Client: The target is a RelE family toxin from Desulfuromonadia: MFELIVRPEAESELADAFDWYEDRVSGLGSDFLLNVDAAFHSILRNPRQFPVVHNNLRRTLIRRFPYQIFFLLEETRVVVLAVFHAKRNPRRWMKRGG

My starting nanobody is: QVQLQESGGGLVQAGGSLRLSCAVSGIDFSMAIMYWYRQAPGKQRELVAIILRAGGTAYADSAKGRFTISRDNTKNTVYLQMDNLKPEDTAVYYCNALIRGERYWGQGTQVTVSS

Predicted starting complex, target first:
Amino acid sequence: MFELIVRPEAESELADAFDWYEDRVSGLGSDFLLNVDAAFHSILRNPRQFPVVHNNLRRTLIRRFPYQIFFLLEETRVVVLAVFHAKRNPRRWMKRGG
Amino acid sequence: QVQLQESGGGLVQAGGSLRLSCAVSGIDFSMAIMYWYRQAPGKQRELVAIILRAGGTAYADSAKGRFTISRDNTKNTVYLQMDNLKPEDTAVYYCNALIRGERYWGQGTQVTVSS
């Protein structure tokens, strides 16, 4: 069983995305977080199912929303490095992961 | 029928601590994503903290490093430990549950931080 660690940068990105969606439609930010939670659950159940995109950095999509989760798999931990909108420049998160 | 009841608010001096609790009934608490929000007079309600079913947490910038959200599924309760309180933290604090696409709100508990 893996421990889930969400890095400060990814926490901020989650909060920012929540605020953005909630400002548009009441309840939409909550829907976003529900889908983030489902993605985290899926990662914890089988983190190796998700493709490595840069060395040890793995990626998954968030259902219904144009966001991606980037994470590292460690021996006992999953470390979420970034939660990015799919249209953002990928070089920002690639530097975090190495 | 779903009920969320906050408690633990009150008056505290700056630098002090409070622990808020939110007892939840009428739903399967273990399936809920739990939130703390707050609303100061004349301001919009704002997110403070989230705790996901998988155990992940997220915090607003204003809460990072000072507040800790936690949950106890055996007591159907979510907590907000608030340390190093500032006058800017004065607000009504609400818990919120999201389960199966439905959102449920508590009645709120007042936190007042005096300088």

Consultant: Every structure and binding outcome here is a model's prediction, not a measurement.

Client: Numbering sequentially along each chain, does the binder's R103K mutant show enhanced affinity over the starting design?

Consultant: No, predicted affinity is diminished. Neither version of this CDR3 position gives a reliable pose, so contacts cannot explain it. We keep the start as the parent sequence.

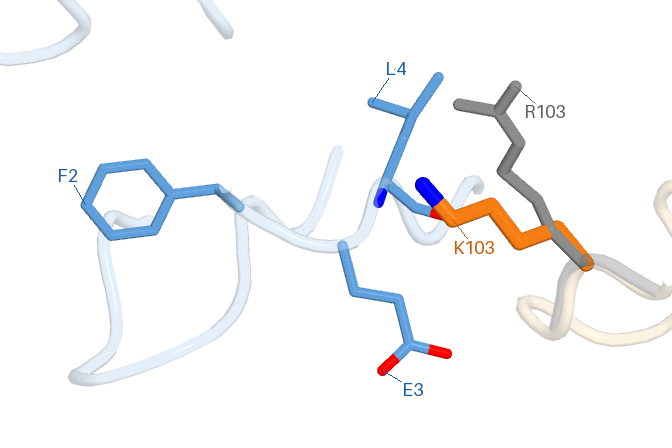
R103K near target F2, E3 and L4, with the old binder laid onto the new pose, the old side chain gray, the new one orange and target residues blue. Each close-up shows one of several predicted models, with close polar atoms joined by dashes; the description keeps to bonds found in a majority of the models.

Client: Is the binder improved by A54L+G56V+A58L?

Consultant: It appears so in the model, and we keep all three. A defined pose emerges, with CDR2 covering a largely hydrophobic surface. Binder L54 meets target F40, H41 and L44; V56 meets target strand residues L4 and V6, plus F40; L58 meets target L14 and L33. Larger nonpolar side chains probably bury what alanine and glycine cannot, though their individual shares are unknown.

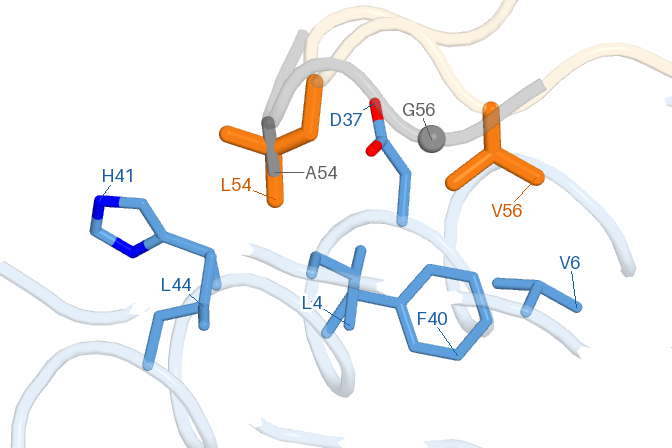
A54L and G56V with target L4, V6, F40, H41 and L44.

Client: Could I50P+L52F+L54D cost the binder some of its grip?

Consultant: Yes, the predicted grip loosens sharply, and no dependable pose remains. In the parent's CDR2, I50 rests on target F18 and L33, L52 on target L33 and D37, and L54 on the F40 patch. Proline could distort the backbone, phenylalanine crowd the interface, or aspartate resist burial.

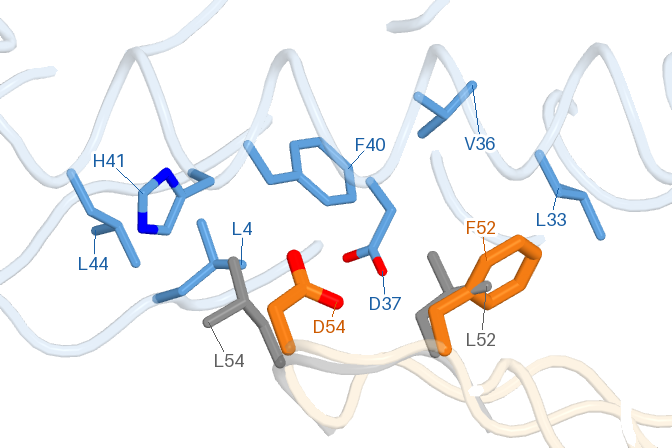
L54D and L52F laid onto the earlier pose, near target L33, D37, F40 and L44.

Client: Does L52N enhance affinity over the parent sequence?

Consultant: No, computed affinity falls steeply, and the pose becomes uncertain. Asparagine is close to leucine in size but polar, suggesting that the spot against target L33 needs a nonpolar side chain.

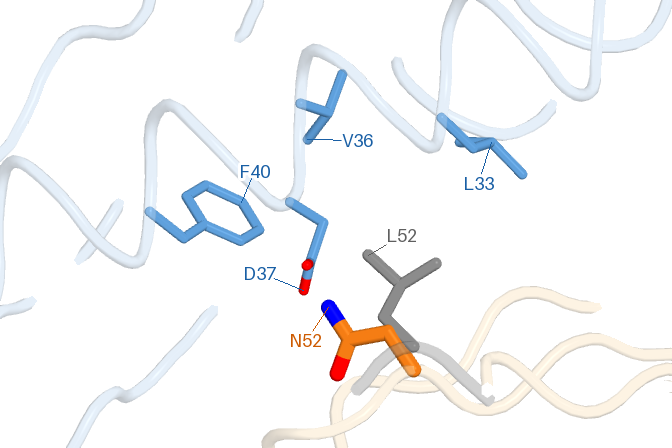
L52N with target L33, V36, D37 and F40.

Client: Is the binder improved by L52R+T57I+R103K?

Consultant: It appears not; modelled binding is far worse, with no settled pose. In the parent, T57 only grazes target E11, while R103 hydrogen-bonds to target S30. Replacing L52 with a charged residue is a plausible cause, but it is not isolated here.

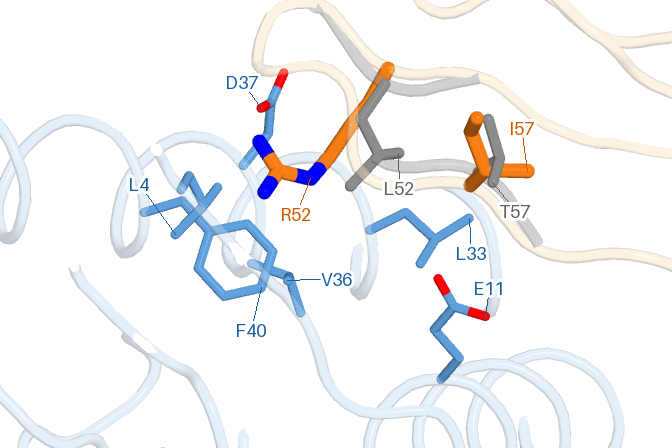
L52R and T57I laid onto the earlier pose, near target E11, L33, D37 and F40.

Client: Could R103H loosen the grip?

Consultant: No, the predicted grip tightens, and this mutant becomes the parent sequence. Histidine gives up arginine's hydrogen bond and just brushes target S30. That bond seems dispensable, but the contacts leave the gain unexplained.

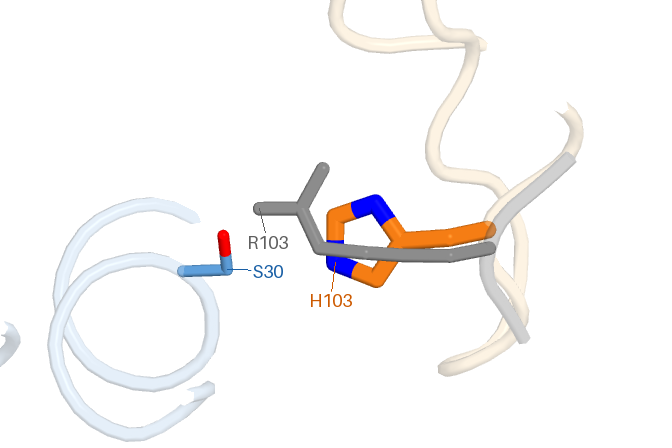
R103H with target S30.

Client: Does R100L show enhanced affinity?

Consultant: Yes, the model predicts so, and we carry it forward. Neither side chain at this CDR3 position keeps a steady hold on the target. Binder L52 gains packing against target D37, so the effect may be indirect.

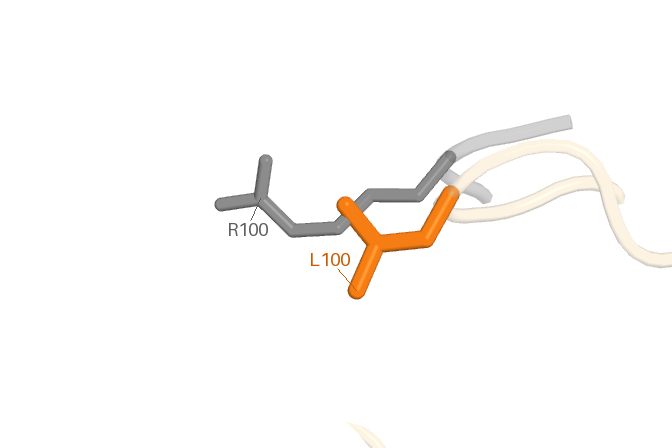
R100L, with no target residue close enough to draw.

Client: Is the binder improved by I33W+I50T+T57R?

Consultant: It appears not; predicted binding worsens greatly, and the pose is no longer trustworthy. The parent's I33, in CDR1, lies against target L33 and L34, and its I50 against target F18 and L33. Tryptophan may be too bulky and threonine too small and polar, while arginine's role near target E11 is unclear.

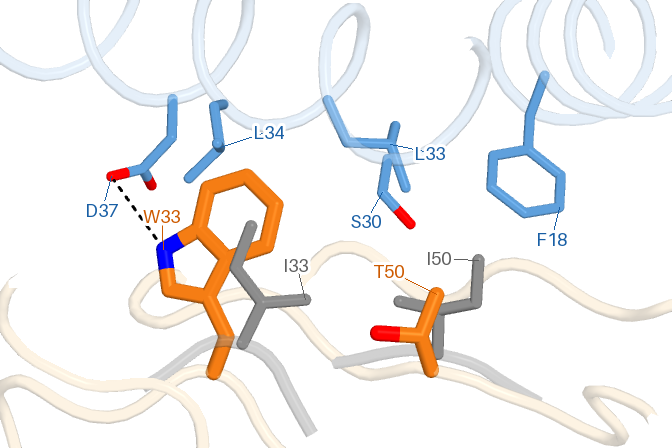
I33W and I50T with target F18, L33, L34 and D37.

Client: Could Y35S+I50F+V56F weaken its hold?

Consultant: Yes, considerably, in the prediction. Binder Y35 in CDR1 packs against target F18 and hydrogen-bonds to S30; serine does neither. F50 retains the isoleucine's partners and F56 additionally reaches target E11 and L14, but binder I33 and L52 both lose target L33. The missing tyrosine, crowding by the new rings, or both may be responsible.

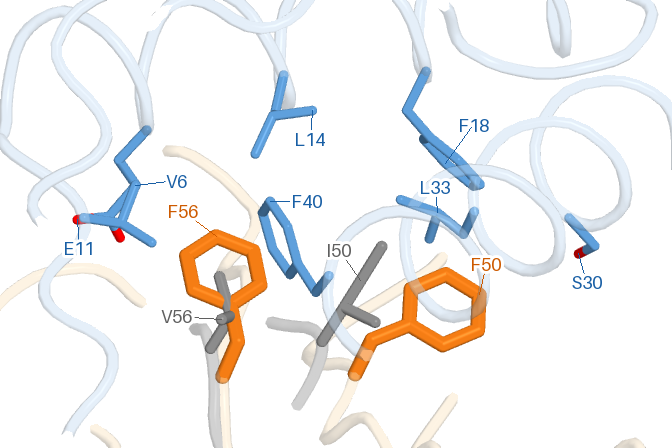
V56F and I50F with target V6, E11, L14, F18, L33 and F40.

Client: Does L52F alone enhance affinity?

Consultant: No, predicted affinity is greatly diminished. The ring adds target V36 and F40 to leucine's partners, yet binder I33 loses target L33, and binder R53 loses its backbone hydrogen bond to target D37. The rigid ring probably displaces its neighbours.

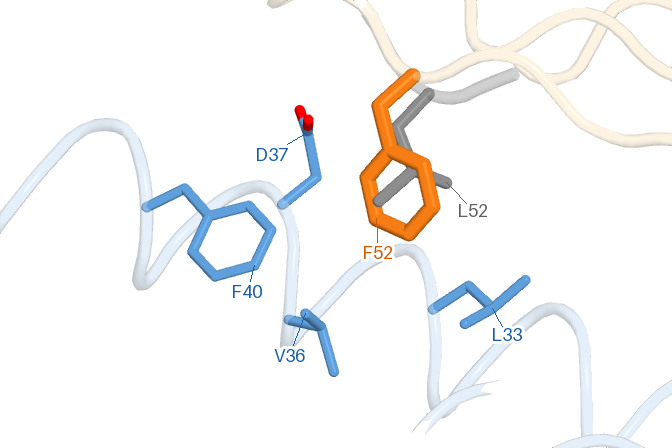
L52F with target L33, V36, D37 and F40.

Client: Is the binder improved by L54N?

Consultant: It appears not; computed binding is much worse. Leucine nestles among target L4, F40, H41 and L44, whereas asparagine only skims L4, D37 and F40. Binder R53's backbone bond to target D37 also disappears. This suggests that hydrophobic packing at 54 anchors the loop.

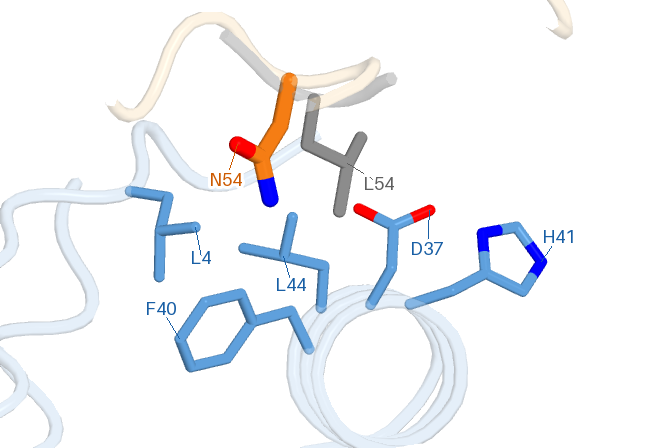
L54N with target L4, D37, F40, H41 and L44.

Client: Could R53S cost it some grip?

Consultant: No, the modelled grip tightens, giving a new parent sequence. Serine gives up arginine's salt bridge and packing with target D37, but keeps the backbone bond and hydrogen-bonds to both D37 and H41. Binder M31 gains contact with target H41, I33 with D37, and L52 with F40. A small polar residue may let the loops sit closer.

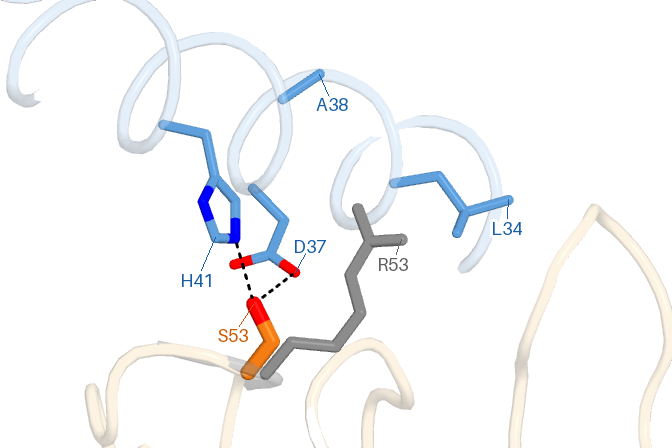
R53S with target L34, D37, A38 and H41.

Client: Does L52P show enhanced affinity?

Consultant: No, it is predicted to be diminished. Leucine now bridges target L33 and F40, while proline hardly reaches even D37. Binder T57 gains a backbone bond to target E11, but Y35 loses target F18 and V56 loses target F40. The short, constrained residue seems to shift the fit.

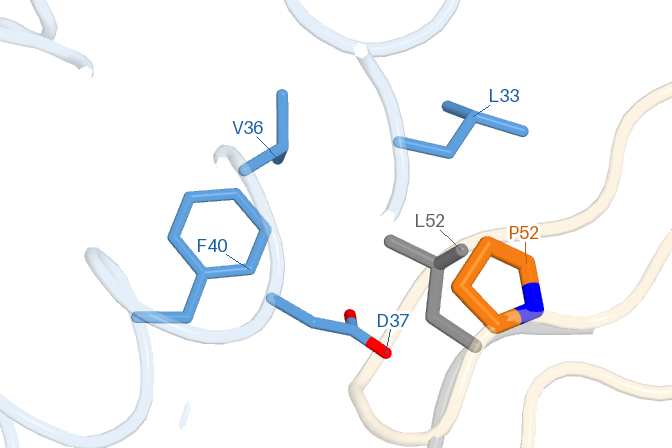
L52P with target L33, V36, D37 and F40.

Client: Is the binder improved by L52M?

Consultant: It appears not; the prediction hardly changes, so leucine stays. Methionine keeps target L33 and F40 and adds V36 and D37. Phenylalanine reaches the same four, so flexibility probably explains why methionine is tolerated.

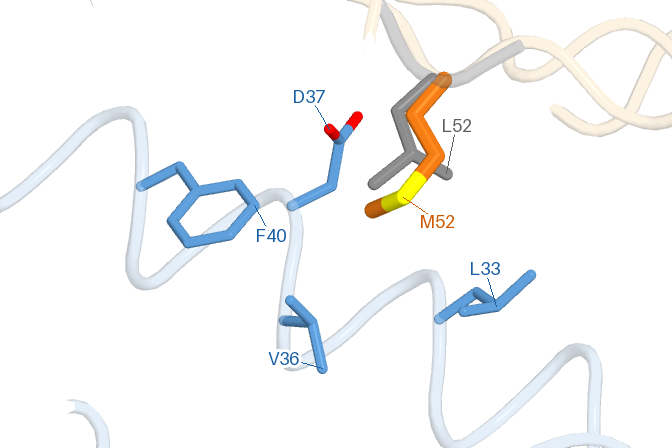
L52M with target L33, V36, D37 and F40.

Client: Could I50L loosen the grip?

Consultant: No, the predicted grip stays about the same, and we keep isoleucine. Both isomers cover target F18 and L33, so the branch position seems to matter little.

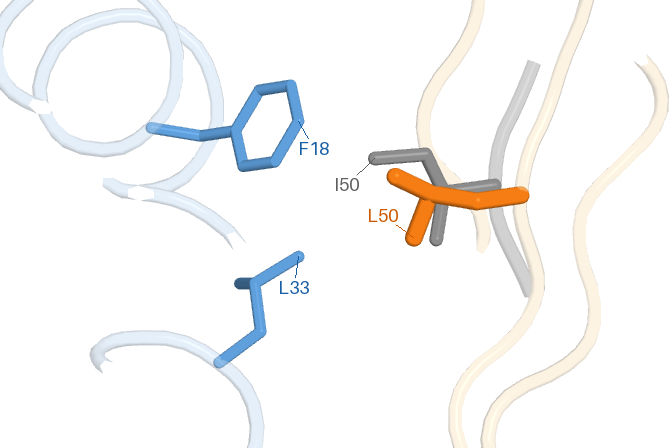
I50L with target F18 and L33.

Client: Does M31T enhance affinity?

Consultant: No, computed affinity is comparable. Methionine in CDR1 leans on target H41, while threonine only brushes D37. That packing apparently contributes little, and the parent sequence stands.

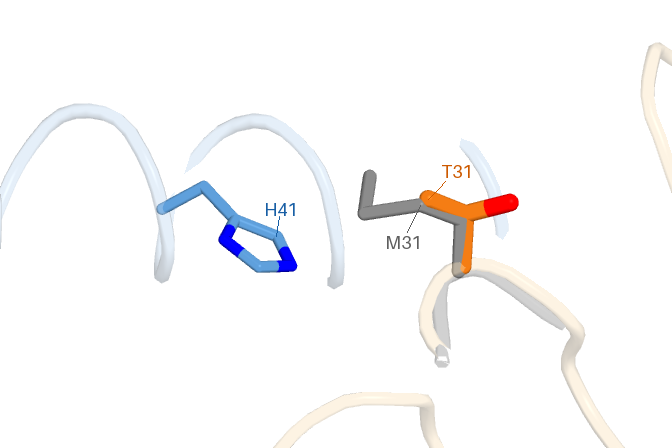
M31T with target H41.

Client: Is the binder improved by M31S?

Consultant: It appears not; modelled binding is essentially unchanged, so methionine stays. Serine likewise trades target H41 for a light touch on D37, again suggesting a tolerant position.

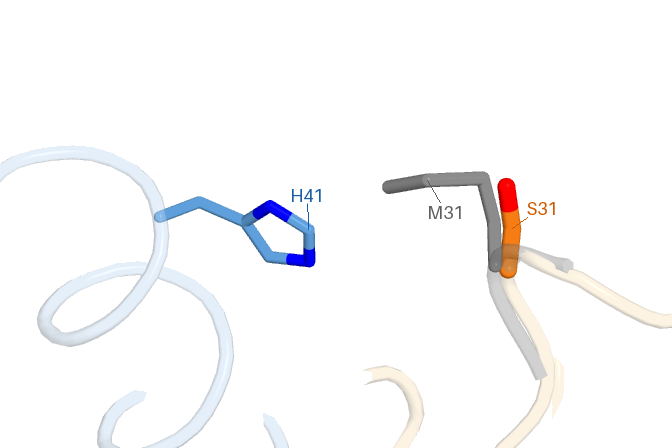
M31S with target H41.

Client: Which design comes out best?

Consultant: The one carrying R53S+A54L+G56V+A58L+R100L+R103H, which has a confident pose and is predicted to bind far better than the start: QVQLQESGGGLVQAGGSLRLSCAVSGIDFSMAIMYWYRQAPGKQRELVAIILSLGVTLYADSAKGRFTISRDNTKNTVYLQMDNLKPEDTAVYYCNALILGEHYWGQGTQVTVSS

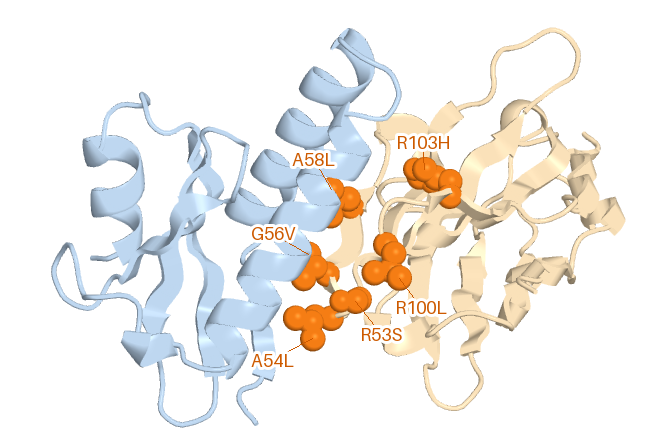
The final complex, with the target pale blue, the binder pale orange and side chains that differ from the start as orange spheres.

Client: What does this target want from a binder?

Consultant: The predictions favor aliphatic side chains spread across its helices and adjoining strand. Binder CDR2 supplies most of them: isoleucine or leucine at 50 for target F18 and L33, leucine or methionine at 52 for L33 and F40, and leucine at 54 for L4, F40, H41 and L44. Binder V56 and L58 extend the cover to target V6, L14 and A15.

Binder I33, Y35, framework L47 and CDR3 L98 complete the surface around target F18, S30 and L34, though none is tested alone. At 53, the model prefers serine's hydrogen bonds with target D37 and H41 to arginine's salt bridge. It also favors L100 and H103, for unclear reasons, and tolerates small polar residues at 31.

The predictions argue against asparagine at 52 or 54, phenylalanine or proline at 52, and added contacts that come at the expense of neighbouring packing or the backbone bond to target D37.